# Designing an antibody against a DUF6894 domain-containing protein

The target is a DUF6894 domain-containing protein from Alphaproteobacteria: MPLFRFEVRTPTHVMLTHGMELADHTAARVEAAKRIGTLLHDHAGEVWLDQEWQMDVTNETGLLLYVIQVNTMKSAATQGS

The starting antibody Fv, numbered sequentially along each chain: VH: EVQLVESGGGLVQPGGSLRLSCAASGFTLINDYVHWVRQAPGKGLEWVASIHMNTGRTSYADSVKGRFTISADTSKNTAYLQMNSLRAEDTAVYYCARDSVEDPYYWGQGTLVTVSS VL: DIQMTQSPSSLSASVGDRVTITCRASQSVMDELAWYQQKPGKAPKLLIYSASTLQSGVPSRFSGSRSGTDFTLTISSLQPEDFATYYCQQDLYLPFTFGQGTKVEIK

Predicted structure:
Amino acid sequence: MPLFRFEVRTPTHVMLTHGMELADHTAARVEAAKRIGTLLHDHAGEVWLDQEWQMDVTNETGLLLYVIQVNTMKSAATQGS
Amino acid sequence: EVQLVESGGGLVQPGGSLRLSCAASGFTLINDYVHWVRQAPGKGLEWVASIHMNTGRTSYADSVKGRFTISADTSKNTAYLQMNSLRAEDTAVYYCARDSVEDPYYWGQGTLVTVSS
Amino acid sequence: DIQMTQSPSSLSASVGDRVTITCRASQSVMDELAWYQQKPGKAPKLLIYSASTLQSGVPSRFSGSRSGTDFTLTISSLQPEDFATYYCQQDLYLPFTFGQGTKVEIK
């Protein structure tokens, strides 16, 4: 089964995994979505401090396959809050 | 035949510097992370720094930021840990570990760093 | 940082005993937990990764399991070569963090 690695970087956090065997690239995209969801849940209090999050999915040779970006922003109505 | 060997440890005075090497033979590090993990005498394990050998992405423990620099020389299949402004609390055995997609956490045997007057 | 609370800190056991060591993460680390064995003067040796996957060459008497943020290493029938210190490690988030260790001694 193909191997994948997931890495998330923010200004304040780096999250790494060792390799994970998954059935195919569809499974890798699903797993990436699940992992970013878990990270957002665990860091819900911090997501507005680190307003840009990027997950990279790579294969066993380090080739970048897929990217998930999550961005947050406050509108002008909430400035100062 | 497969080896990951740390070197460069020794005795140094506080404020001094050392450079540790983590050299691989029998396999190639280019697609791997290399981690440095240290163990003070009689204590547990503490992660120090990481580098992706190909991209050069690095991360550091707060206890060493600004003092230690991890680097890679892929042509020599070697990672380095430059340690500056050493303190007594940096005294430890320093291990490097290969973190590959297919074979997680292959450890070297360690090199001792002693920081003492 | 994620705190890894390992228990017990030490235990005494006889050859043939079933040994259980636990590790609790202060927040979810998914299945990203490794178990290591370390003998005096030696590097840590990986036993289990991804919570329950046995590393190649490690005897089948070792097993790992997860329930939420609680992780367990089990040695089903302790052998003389298993007297060592055991550490858990979460490897989802940097900084990687380790439990304080469990020393398994001869009774």

All structures and outcomes here come from computational prediction, not from experiment.

## Step 1: light-chain Q27P and S50Y

Light-chain Q27P and S50Y leave predicted affinity about level. Y50 in CDR-L2 trades serine's hydrogen bond to target H18 for contact with target M20, while position 27 stays peripheral. The starting design is retained.

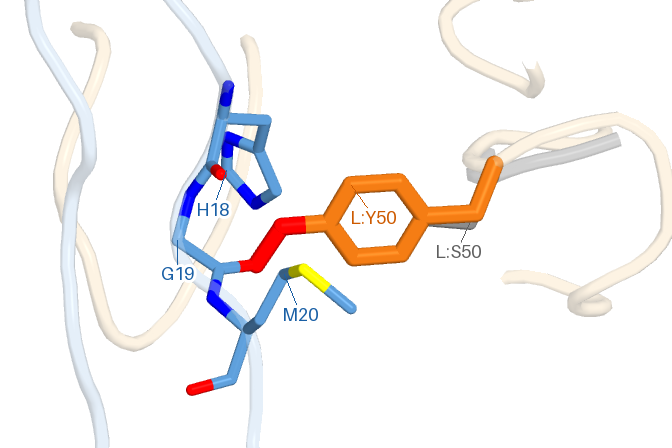
Light-chain S50Y near target H18, G19 and M20, with the old side chain gray, the new one orange and target residues blue. Each close-up shows one of several predicted models, with close polar atoms joined by dashes; the description keeps to bonds found in a majority of the models.

## Step 2: heavy-chain D99H, light-chain F96V

Heavy-chain D99H with light-chain F96V is strongly disfavored by the calculation, which finds no reliable binding arrangement. D99 in CDR-H3 has a salt bridge to target R5 that histidine probably cannot replace. F96 only grazes target L16, but its loss may also matter.

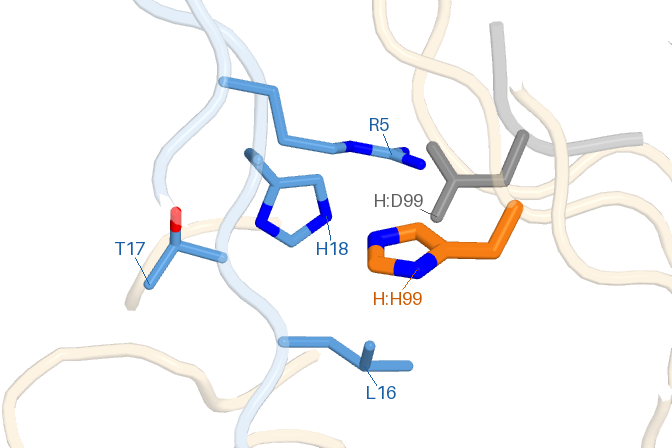
Heavy-chain D99H with target R5 and L16 to H18.

## Step 3: light-chain S28G and L94Q

With light-chain S28G and L94Q, predicted affinity hardly moves. G28 gains a backbone hydrogen bond to target H43. Q94 in CDR-L3 preserves the backbone pairing with target V14 but loses leucine's contact with target L16. Neither swap is kept.

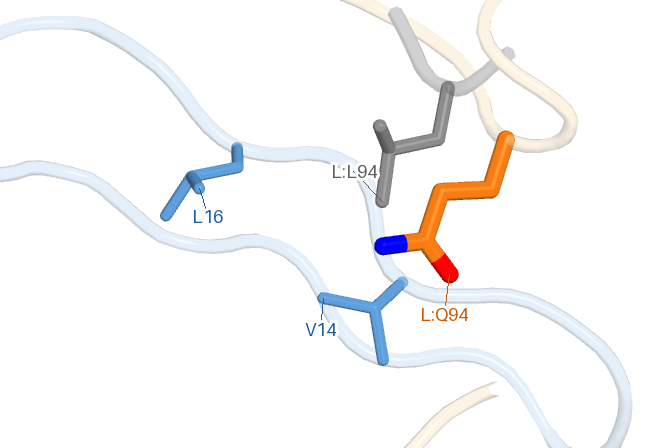
Light-chain L94Q beside target V14 and L16.

## Step 4: heavy-chain D99T and V101L

Predicted affinity decreases sharply with heavy-chain D99T and V101L, and the complex cannot be modelled reliably. Threonine removes the charge facing target R5, while leucine may crowd valine's place among target L3, R5, G19 and E60.

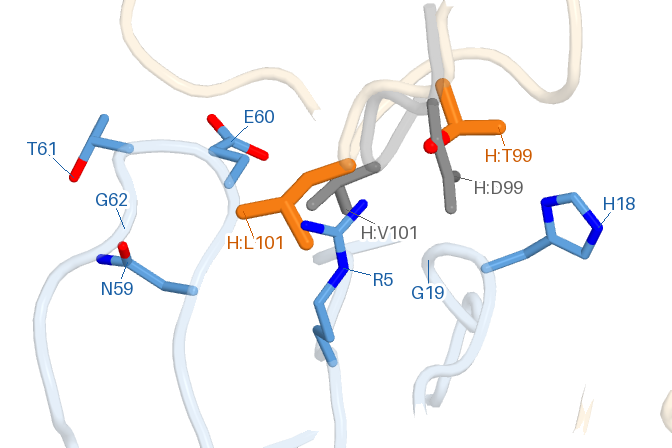
Heavy-chain D99T and V101L near target R5, G19 and E60.

## Step 5: heavy-chain T58R, light-chain D91Y

The calculation is indifferent to heavy-chain T58R with light-chain D91Y. Y91 rests against target H18, which aspartate only brushed, but R58 finds no lasting partner and light-chain L94 loses target L16. The starting design stands.

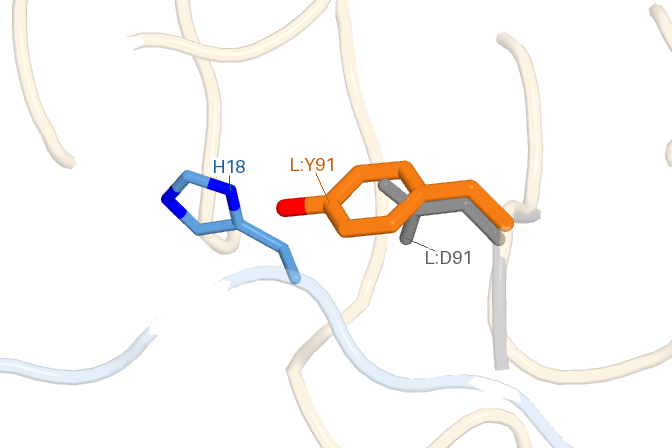
Light-chain D91Y beside target H18.

## Step 6: heavy-chain S59T, light-chain Y49R

Heavy-chain S59T and light-chain Y49R make little difference to predicted affinity. Framework position 49 exchanges aromatic contact with target H18 for a hydrogen bond to the target G19 backbone, perhaps an even trade. Position 59 remains marginal, and both swaps are dropped.

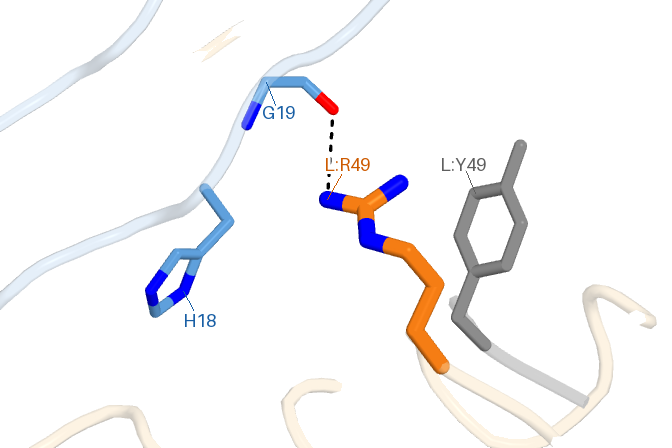
Light-chain Y49R near target H18 and G19.

## Step 7: heavy-chain R57K and S100R

Heavy-chain R57K with S100R is favored by the calculation and becomes the best design so far. K57 in CDR-H2 keeps the salt bridge to target E7, though here it loses target D56 and still lies near positive target R9. R100 hardly reaches the target.

Heavy-chain N31 and H52 gain contacts along the target's E60–T61 loop, which may outweigh losses that include the heavy-chain D99 salt bridge.

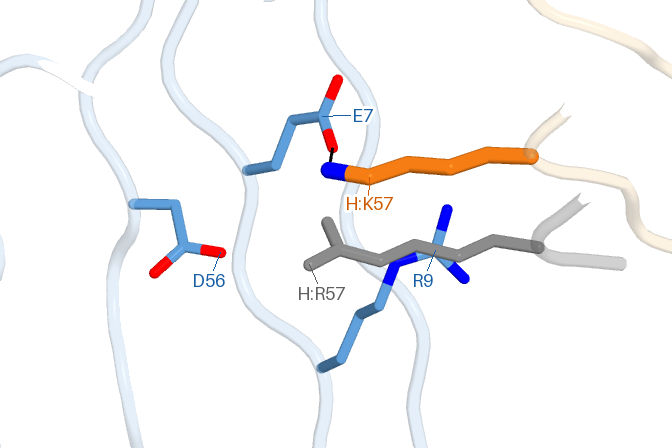
Heavy-chain R57K among target E7, R9 and D56.

## Step 8: heavy-chain E102A, light-chain L94T

Predicted affinity increases with heavy-chain E102A and light-chain L94T, and both carry forward. T94 gives up target L16 but adds a hydrogen bond from its hydroxyl to the target V14 backbone. A102 sheds contacts with target M20 and E21, yet also removes an acid beside an acid. Either change could explain the gain.

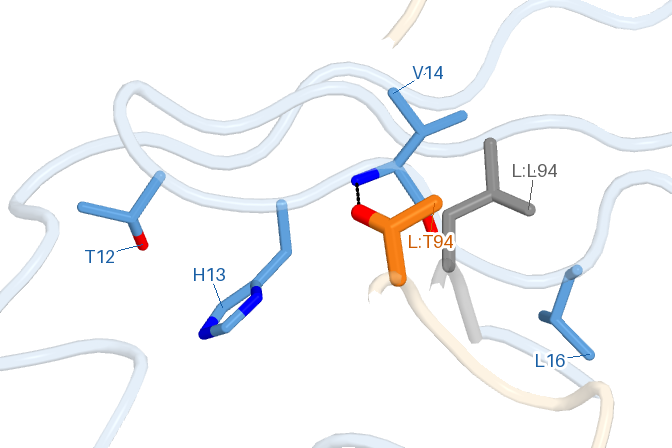
Light-chain L94T alongside target T12 to V14 and L16.

## Step 9: heavy-chain Y105F, light-chain T94M

The calculation disfavors heavy-chain Y105F with light-chain T94M. M94 reaches target L16 but forfeits the hydrogen bonding to target V14, suggesting that nonpolar contact is a poor substitute here. F105 drifts from target H18, and light-chain E32 loses its hydrogen bond to that histidine.

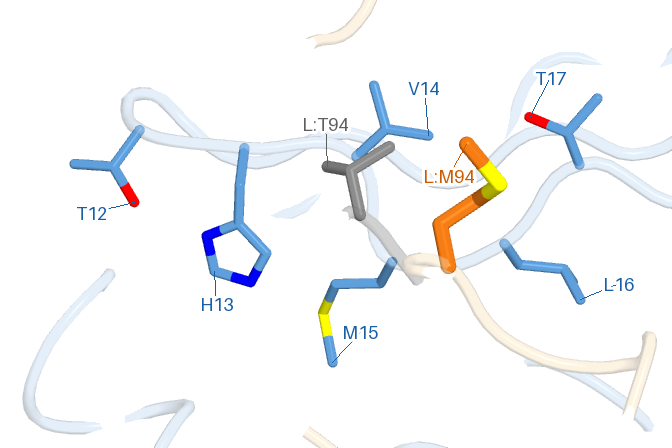
Light-chain T94M along target T12 to T17.

## Step 10: heavy-chain H52R, light-chain M30S

Heavy-chain H52R and light-chain M30S bring a large decrease in predicted affinity. Unlike the lightly engaged histidine, R52 forms a salt bridge with target E7, but it also presses against like-charged target R5, and heavy-chain K57 loses a salt bridge it had regained with target D56. S30 abandons methionine's contact with the target helix at T38 and L39.

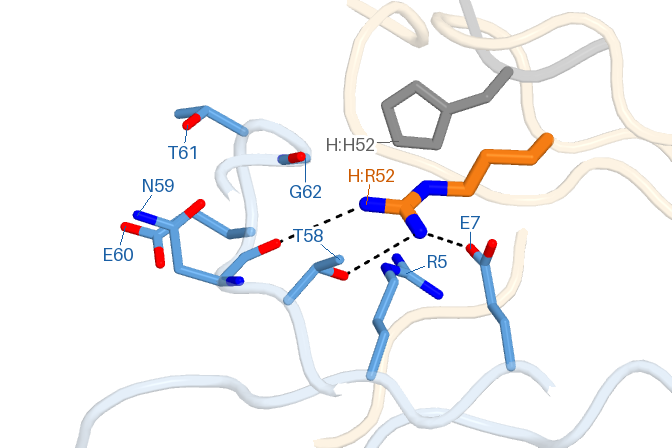
Heavy-chain H52R near target R5, E7 and T58 to G62.

## Step 11: heavy-chain R100T and V101W

Heavy-chain R100T with V101W is heavily disfavored by the calculation. W101 touches much the same target patch as valine, around L3, R5 and G19, while T100 loses a faint contact with target R5. Light-chain E32 loses its hydrogen bond to target H18, so the bulky ring may shift the interface.

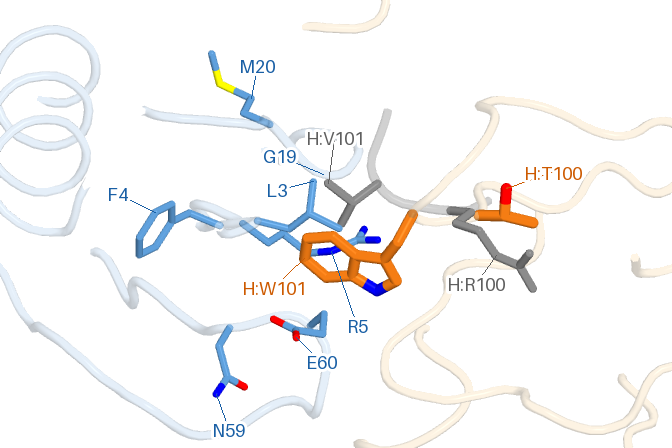
Heavy-chain R100T and V101W near target L3, R5, G19 and E60.

## Step 12: light-chain S28G and S50V

With light-chain S28G and S50V, predicted affinity increases, giving a new best design so far. V50 settles against target H18, where serine no longer has a stable contact. G28 gives up target D42 but keeps the backbone hydrogen bond to target H43. Heavy-chain D99 recovers its salt bridge, and heavy-chain A102 pairs with the target H18 backbone.

S28G brought no gain in step 3, which hints at V50, although the accompanying residues differ.

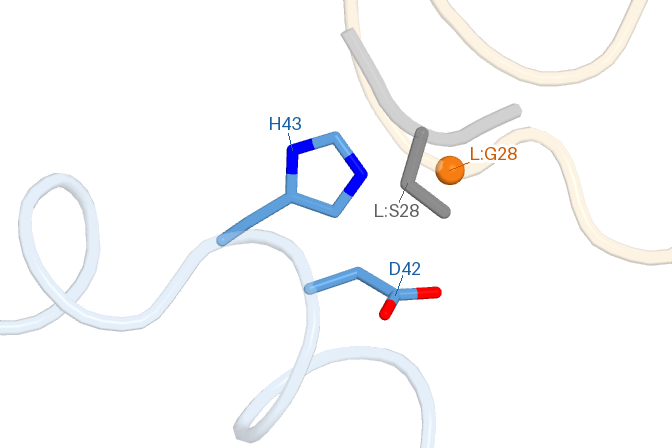
Light-chain S28G beside target D42 and H43.

## Step 13: heavy-chain S59I, light-chain G28M

Predicted affinity decreases with heavy-chain S59I and light-chain G28M. I59 leans more firmly on target V14 than serine does. M28 loses the backbone hydrogen bond to target H43 and lies against charged target D42, probably a poor setting for a nonpolar side chain.

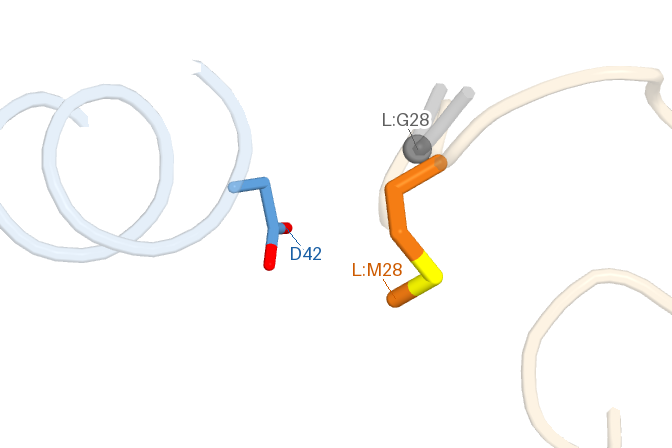
Light-chain G28M beside target D42.

## Step 14: heavy-chain N31S, light-chain L92A

The calculation strongly disfavors heavy-chain N31S with light-chain L92A. S31 still contacts target T61, and A92 still pairs with the target L16 backbone. The clearest loss is leucine's hydrophobic contact with target M15, a plausible cause that the paired swaps leave unproven.

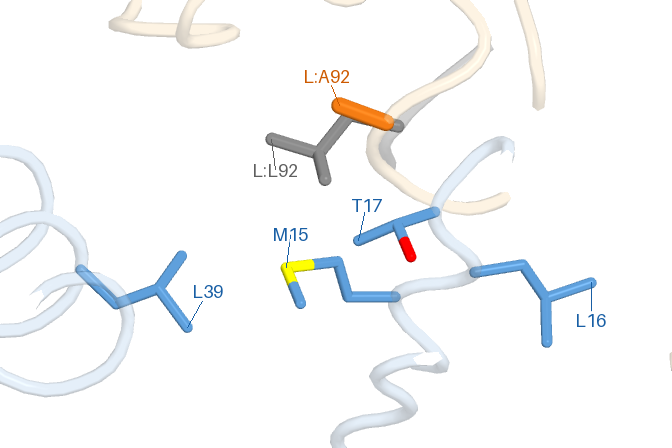
Light-chain L92A near target M15 to T17 and L39.

## Step 15: heavy-chain V101T, light-chain T94R

Heavy-chain V101T and light-chain T94R sharply decrease predicted affinity, leaving no dependable model of the complex. T101 puts a hydroxyl where valine meets target R5 and E60. R94 replaces the short side chain bonded to the target V14 backbone with a long, charged one. Either could be disruptive.

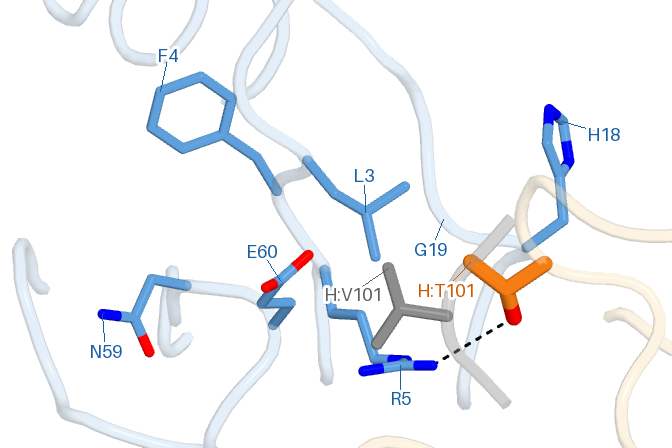
Heavy-chain V101T near target L3, R5, G19 and E60.

## Step 16: heavy-chain N31Q and D99E

Predicted affinity is essentially unchanged by heavy-chain N31Q and D99E. Q31 keeps target T61 and adds contacts with target R5 and E60. E99 retains the backbone hydrogen bond to target R5 without the salt bridge, so the acid may matter more than that exact pairing. Neither swap is adopted.

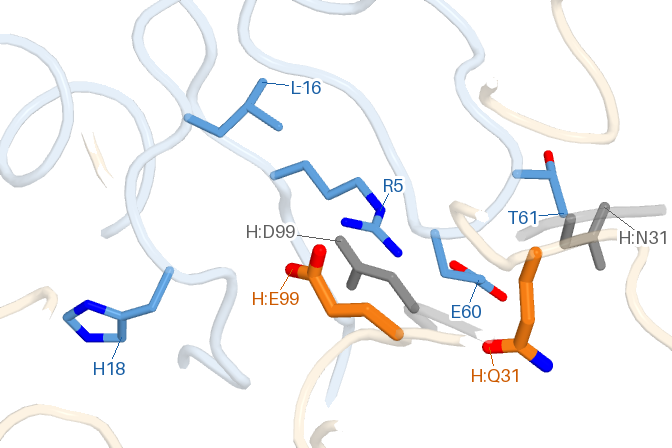
Heavy-chain N31Q and D99E near target R5, E60 and T61.

## The final design

The best design overall comes from step 12 and carries heavy-chain R57K, S100R and E102A with light-chain S28G, S50V and L94T. Its interface is modelled with confidence, and its predicted affinity is far above the start.

Final sequences: VH: EVQLVESGGGLVQPGGSLRLSCAASGFTLINDYVHWVRQAPGKGLEWVASIHMNTGKTSYADSVKGRFTISADTSKNTAYLQMNSLRAEDTAVYYCARDRVADPYYWGQGTLVTVSS VL: DIQMTQSPSSLSASVGDRVTITCRASQGVMDELAWYQQKPGKAPKLLIYVASTLQSGVPSRFSGSRSGTDFTLTISSLQPEDFATYYCQQDLYTPFTFGQGTKVEIK

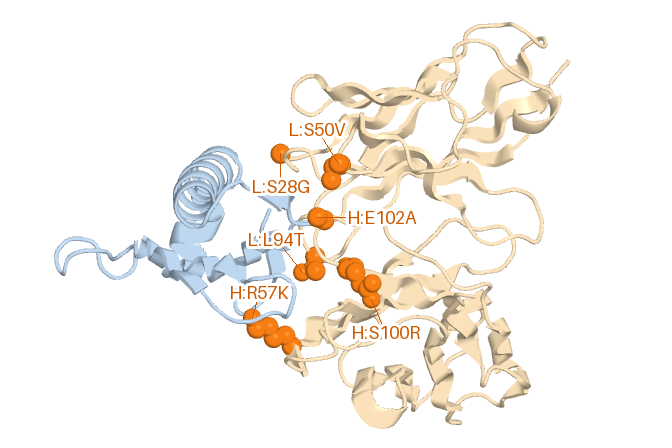
The final complex, with the target pale blue, the binder pale orange and changed side chains as orange spheres.

## What this target wants from a binder

Because every step pairs swaps, preferences at single positions are inferences. Around target R5, the predictions favor an acid at heavy-chain 99 and valine at 101, with R100 and A102 completing the loop. Heavy-chain Y33 and K57 supply a hydrogen bond and positive charge for target E7, with the lysine also reaching target D56.

Along the target's V14–L16 strand, they favor backbone pairing through light-chain 92 and 94, with hydrophobic leucine at 92 against target M15 and threonine's hydroxyl at 94. Target H18 suits a hydrogen bond from light-chain E32 and nonpolar contact from light-chain V50. Light-chain M30 covers the target helix, while G28 bonds to target H43 through its backbone.

The predictions argue against removing the acid at heavy-chain 99, enlarging heavy-chain 101 or making it polar, and placing arginine at heavy-chain 52 beside target R5. In the light chain, they discourage shrinking M30 or L92, or replacing G28 or T94 with long side chains.